Reading a minibinder interface on a RidA family protein

The target is a protein of the RidA family, with this sequence: MKAYLATRGLTALIAGVIAVGSAAAQADDDGGGKVVISTSLAPAAIGPYSQAIRVGRTVYVSGEVGIDPTTGNFKGPLIGDQTDQALMNVAAILAAAGLTLDNVVATTVYLLDIKDFAAMNVAYRTHFTNAPPARATIQVTAFPKNGTLVEISAIAVDDR

The binder is a 70-residue minibinder, which starts as: GKITLKLSPDNPDSREQVEKVIAEFERRAGADDIRLHDIIETLKELLADNDYDAIESVLRHFFPPEYEFR

Computed backbone of the complex, before any changes:
Amino acid sequence: MKAYLATRGLTALIAGVIAVGSAAAQADDDGGGKVVISTSLAPAAIGPYSQAIRVGRTVYVSGEVGIDPTTGNFKGPLIGDQTDQALMNVAAILAAAGLTLDNVVATTVYLLDIKDFAAMNVAYRTHFTNAPPARATIQVTAFPKNGTLVEISAIAVDDR
Amino acid sequence: GKITLKLSPDNPDSREQVEKVIAEFERRAGADDIRLHDIIETLKELLADNDYDAIESVLRHFFPPEYEFR
């Protein structure tokens, strides 16, 4: 009787076991095609929301305020520092999604005092030097955290 | 010391006060001070519109040690 070549259990079947083109692991979604974006390089969510949610190529960034994530405090009491830090927080969240501020197509700016519109713009414009996003800017009566002068939410699109 | 400004549409000295602030910033601005040059252009635009509330906001938020308002 011929020997069983099946004793070749050392078969090179290891070859090709690596599905190199394996479907990129679909991020687990929670029943809506949503992917949670999270980073410790931006202020943690202090409530029932995510720092950002990705759906397809679109990333929805939560309203960010001028809190420095390394200290948990405002970057400073003035709107220039708060605007800069809010946009740095948006950028940190987008970086966790593989994006930058150049991917932002829309922002909403909430101001405690509309008289600060020009002062906010002085800081804001340094973050968007080419084709700036569409924008709404409005005054609100209060923010959840005392001392907040500005809050900025953003929508970004992965156009790669 | 701080410089006290009295800016309002009803104060006839308001324009001259802002013009002096702009002139001082123009004298101190180095060629590479991008933020200060942007502030100067912003103040000129606001002054052309007589928007003294916005001028006060810019000065309060970027130069708090230098200016106070009455």

The site is mostly helical. It joins target L78, I79, G80 and D84 to a stretch from K115 to T126, where nonpolar A118, A119 and V122 lie between charged K115, D116 and R125. The binder faces it with helices 2 and 3.

Nothing here is measured: all structures and binding effects are computational predictions. Each variant is built on, and compared with, the best design so far, called the baseline. Substitutions are always in the binder.

Q: Imagine a variant with A54S and F62Y, both in helix 3. A54 grazes target K115, and F62 rests against target G80, A119 and V122. How would its affinity compare?

A: Predicted affinity is far higher, and both substitutions enter the baseline. Y62 keeps the ring's packing and adds hydrogen bonds to the backbone of target A119 and A123, while S54 only brushes target K115 and A118. The tyrosine hydroxyl is the likelier source of the gain, though neither substitution is tested alone.

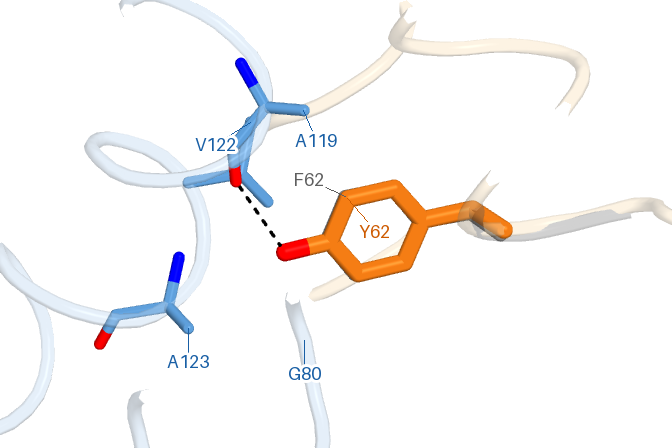
F62Y, with the old side chain in gray, the new in orange, and target G80, A119, V122 and A123 in blue. Each close-up shows one of several predicted models, with close polar atoms joined by dashes; some don't hold up in repeat predictions, and the text doesn't count them.

Q: In helix 2, R35 forms a salt bridge with target D84, and H37 has no lasting contact. What do R35K and H37N do to binding?

A: They enhance predicted binding, and both are carried forward. K35 lies against target V122 without the salt bridge, and N37 stays free of the target. These contacts do not readily explain the gain.

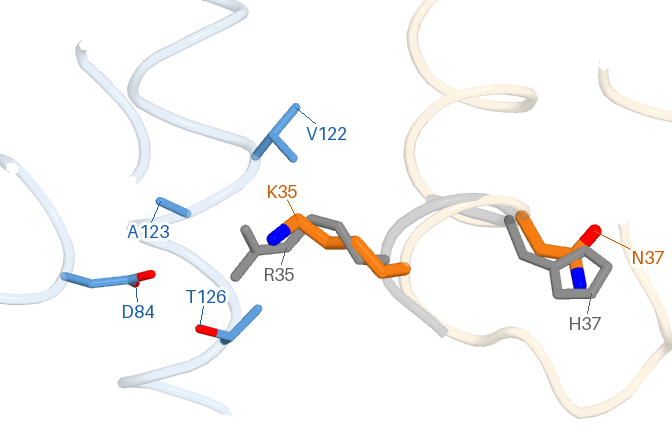
R35K and H37N, shown with target D84, V122, A123 and T126.

Q: D38 in helix 2 pairs with target R125, and Y62 packs and hydrogen-bonds around target A119. How does a variant with D38K and Y62E stack up?

A: It is predicted to fall far behind, with no reliable bound arrangement. Lysine would put a positive charge near target R125, and glutamate would replace a ring with a charge on a nonpolar patch. Either could be responsible.

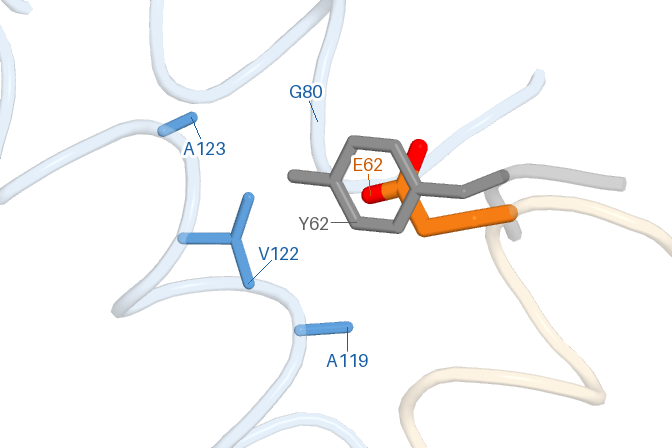
Y62E beside target G80, A119, V122 and A123.

Q: I39 in helix 2 lightly touches target V122, and D53 in helix 3 leans on target K115. Is I39W with D53Q harmful or helpful?

A: Very harmful, according to the prediction, which cannot place the binder with confidence. Tryptophan may be too bulky for the space by target V122, though D53Q could contribute.

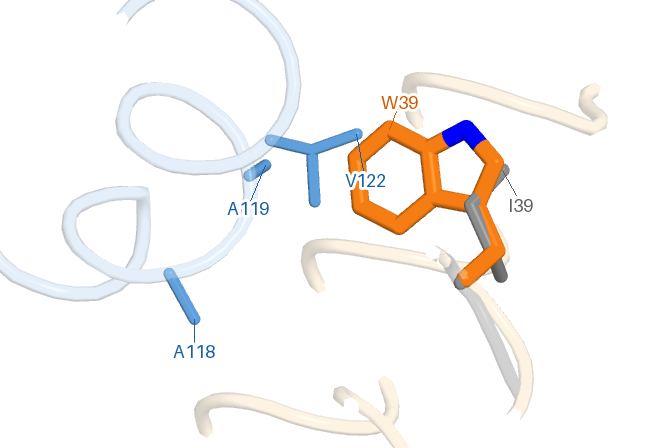
I39W laid onto the baseline's pose, with target A118, A119 and V122.

Q: Suppose the substitutions are D38E and H61M. D38 bridges to target R125. H61, in helix 3, packs against target I79, D116 and A119, and hydrogen-bonds to D116 and the I79 backbone. How would affinity compare?

A: Computed affinity is far lower, and no trustworthy pose emerges. Glutamate preserves the charge at 38, whereas methionine cannot reproduce histidine's hydrogen bonds, so H61M is the stronger suspect.

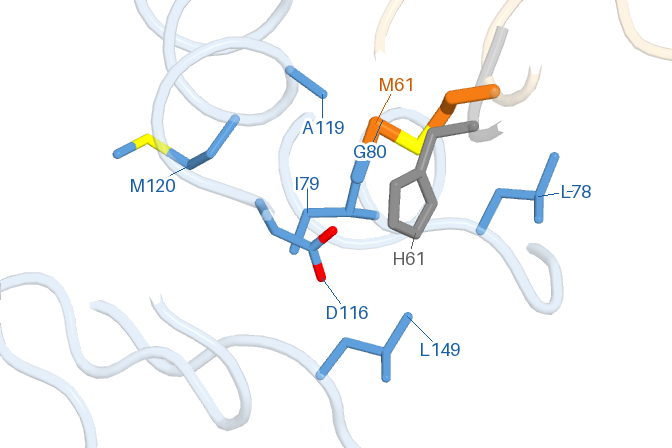
H61M among target L78, I79, D116 and A119.

Q: In helix 3, S54 brushes target K115 and A118, while S57 hydrogen-bonds to target D116 and the K115 backbone. What do S54Q and S57N do to binding?

A: They severely impair modelled binding and leave the pose uncertain. Both new side chains are polar but longer than serine, so they may not fit where helix 3 approaches the target.

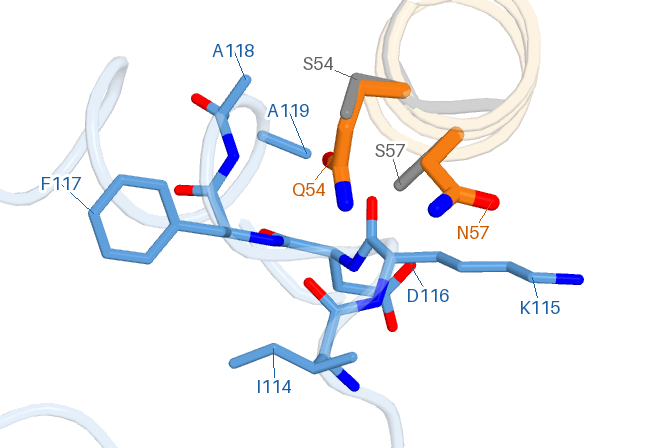
S57N and S54Q laid onto the baseline's pose, near target K115, D116 and A118.

Q: On helix 2, I39 just reaches target V122, and L46 sits against target A118. Where does a variant with I39Y and L46M stand?

A: Far behind the baseline in predicted binding, without a dependable pose. As with tryptophan, a large aromatic at 39 may crowd the interface, but a cost from the more flexible methionine cannot be excluded.

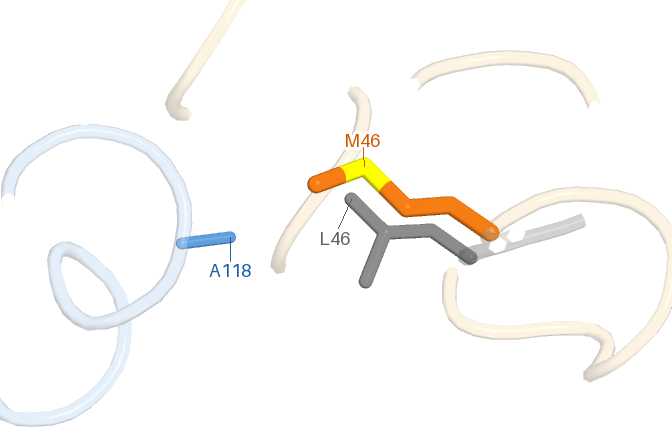
L46M next to target A118.

Q: I39 grazes target V122, and R60 in helix 3 grazes target L78. Do I39V and R60M help or harm?

A: They harm predicted binding. V39 and M60 keep the same faint contacts, which leaves the drop unexplained. Valine's smaller surface and the loss of arginine's charge are both possible causes.

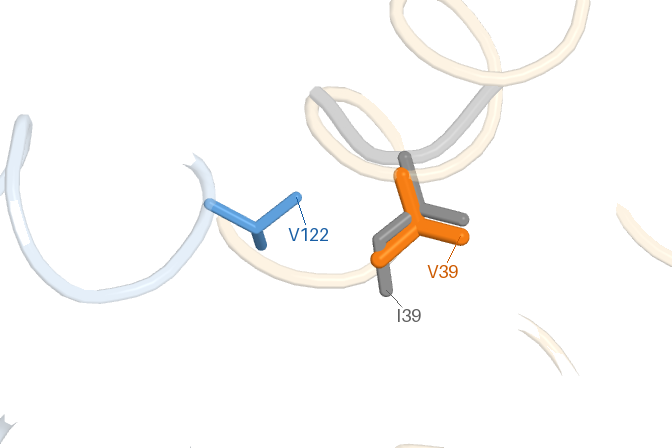
I39V next to target V122.

Q: Picture R60M with Y62W. R60 skims target L78, and Y62 covers target G80, A119 and V122 while bonding to the A119 and A123 backbone. How would affinity compare?

A: It is expected to be lower. M60 still skims target L78. W62 extends its packing to target A123 and keeps the hydrogen bond to A119, but loses that to A123. Binder T42 also loses its hydrogen bond to target R125. The larger ring may shift the fit, although R60M, shared with the previous variant, could be the cause.

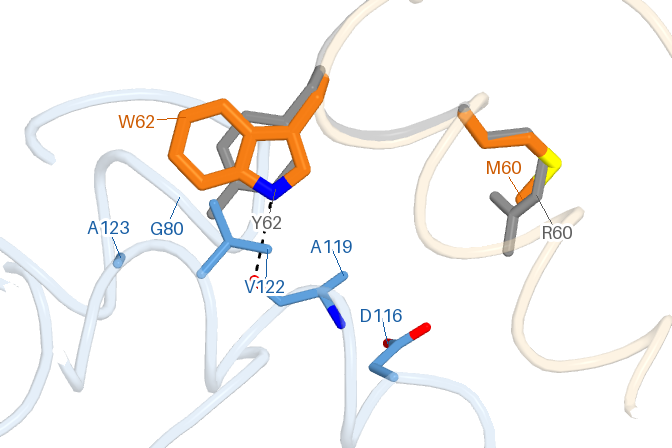
Y62W and R60M, shown with target G80, A119, V122 and A123.

Q: D38 makes a salt bridge with target R125, and P65, in a binder loop, has no steady contact. What is the effect of D38I with P65D?

A: Predicted binding improves, and both substitutions join the baseline. I38 packs against target V122 and R125, while D65 makes no lasting contact. Binder K35 gains a salt bridge to target D84, and binder T42 loses its hydrogen bond to target R125. Nonpolar packing against valine and the arginine's carbon chain may be worth more here than a charge pair, though the share due to P65D is unknown.

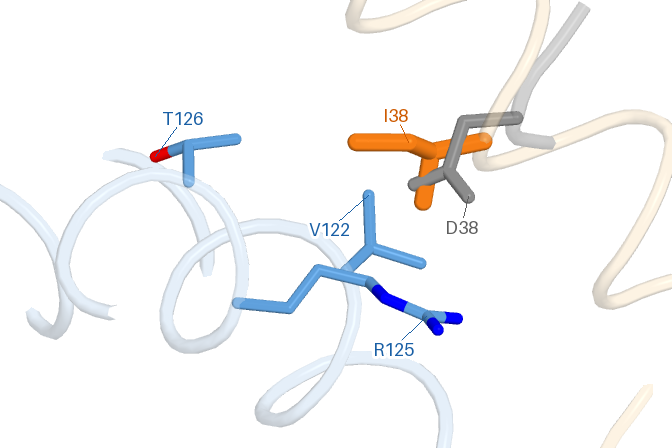
D38I beside target V122, R125 and T126.

Q: K35 now pairs with target D84, and Y62 retains its packing and backbone bonds around target A119. How does K35R with Y62E stack up?

A: The prediction puts it far behind, with no settled pose. Arginine keeps the charge and reaches target D84 in the starting design, so suspicion falls on Y62E, now common to two large losses.

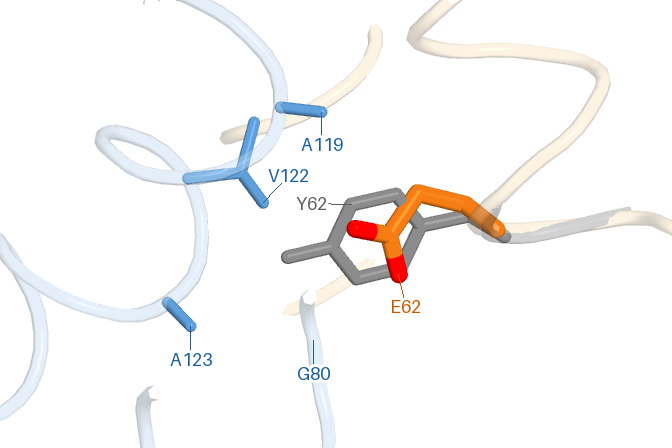
Y62E laid onto the baseline's pose, with target G80, A119, V122 and A123.

Q: S54 brushes target K115 and A118. H61 nestles against target L78, I79, D116 and A119, hydrogen-bonding to D116 and the I79 backbone. Is S54G with H61V harmful or helpful?

A: Harmful, as modelled. G54 brushes only target A118, and V61 packs against target I79 and A119 without hydrogen bonds. Binder D53 and P64 lose their packing against target K115 and L78, respectively. The missing histidine bonds are a plausible cause, and glycine may also loosen the helix.

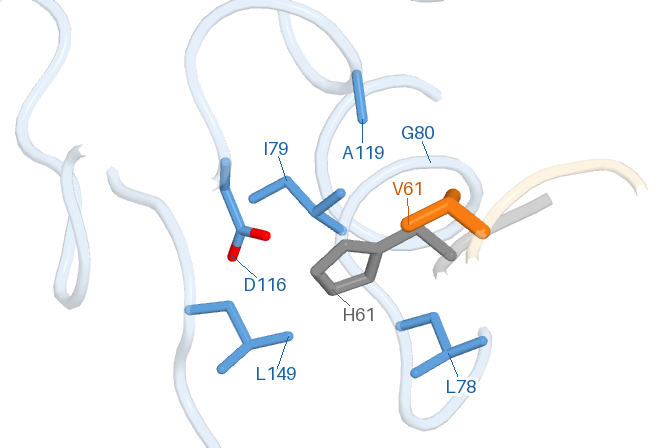
H61V among target L78, I79, D116 and A119.

Q: Imagine E56K with S57D in helix 3. E56 has no regular partner on the target, while S57 bonds to target D116 and the K115 backbone. How would affinity compare?

A: Predicted affinity is far lower, and the binder cannot be placed reliably. Aspartate at 57 would bring a negative charge up to target D116, so repulsion is a likely factor. The charge reversal at 56 may also matter.

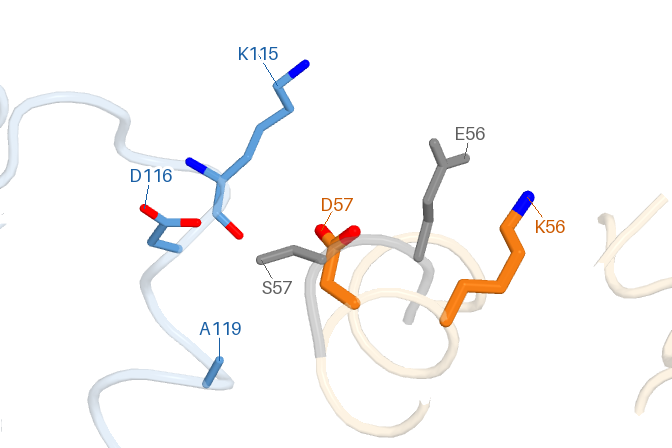
S57D and E56K, shown with target K115, D116 and A119.

Q: I38 lies against target V122 and R125, and H61 both packs and hydrogen-bonds at target I79 and D116. What do I38V and H61V do to binding?

A: They impair computed binding. V38 keeps its neighbors and adds target T126, which binder K35 also reaches, and binder E45 pairs with target R125. However, V61 again only packs against target I79 and A119, binder S57 loses its bond to target D116, and binder D53 and P64 lose their packing. Gains along helix 2 apparently fail to offset losses around helix 3.

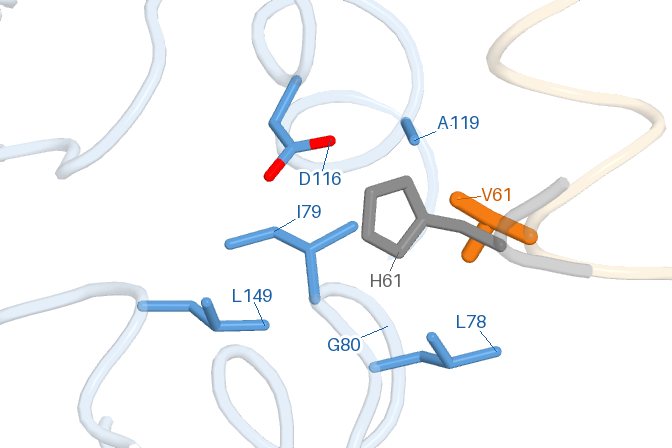
H61V with target L78, I79, G80, D116 and A119.

Q: I38 covers target V122 and R125, and S57 bonds to target K115 and D116. Where does a variant with I38A and S57N stand?

A: Far behind in predicted binding. A38 keeps the same partners, but N57 merely grazes target K115. Binder D53 and V58 lose packing against target K115 and A119, respectively, and binder H61 loses its backbone bond to target I79. Meanwhile binder I34 gains contact with target T126, and binder E41 and T42 with target R125. Asparagine may push helix 3 away and tilt the binder toward helix 2.

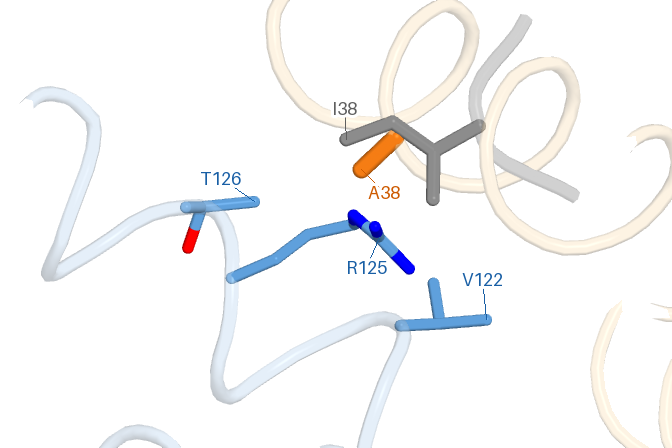
I38A beside target V122, R125 and T126.

Q: With I38 against target V122 and R125, and S57 bonded to target K115 and D116, is I38V with S57T harmful or helpful?

A: Very harmful, by prediction. V38 keeps its partners. T57 holds the backbone bond to target K115 but not the bond to D116, and binder D53 comes away from target K115. Since I38V also appears in a milder loss, threonine's extra methyl group is the likelier problem, perhaps through crowding.

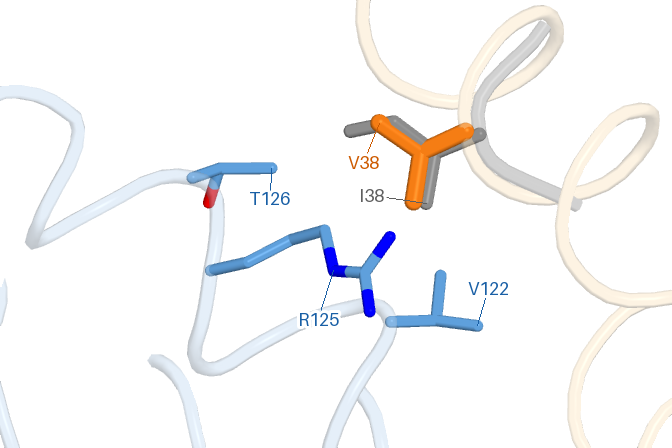
I38V beside target V122, R125 and T126.

The best design overall is the baseline set by D38I and P65D, which also carries R35K, H37N, A54S and F62Y. It is predicted to bind far better than the start, with a confidently modelled interface. Its sequence is: GKITLKLSPDNPDSREQVEKVIAEFERRAGADDIKLNIIIETLKELLADNDYDSIESVLRHYFPDEYEFR

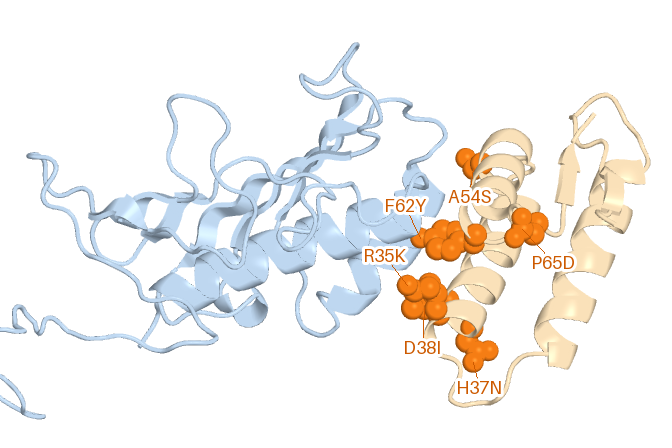
The whole final complex, with the target in pale blue, the binder in pale orange, and side chains that differ from the start as orange spheres.

The predictions favor a binder that covers target A118, A119 and V122 with nonpolar side chains and adds closely fitted hydrogen bonds from helix 3. That means a small serine at binder 57 for target K115 and D116, histidine at 61 for target I79 and D116, and tyrosine at 62 to pack and reach the backbone of target A119 and A123. On helix 2, they favor isoleucine at 38 and 39 against target V122, and lysine at 35 near target D84. Binder T42, L46, D53, V58 and P64 complete the packing.

Because substitutions come in pairs, the lesson for any single position is an inference. With that caution, the predictions argue against large aromatics at binder 39, bulkier or acidic residues at 57, nonpolar replacements at 61, and a negative charge at 62.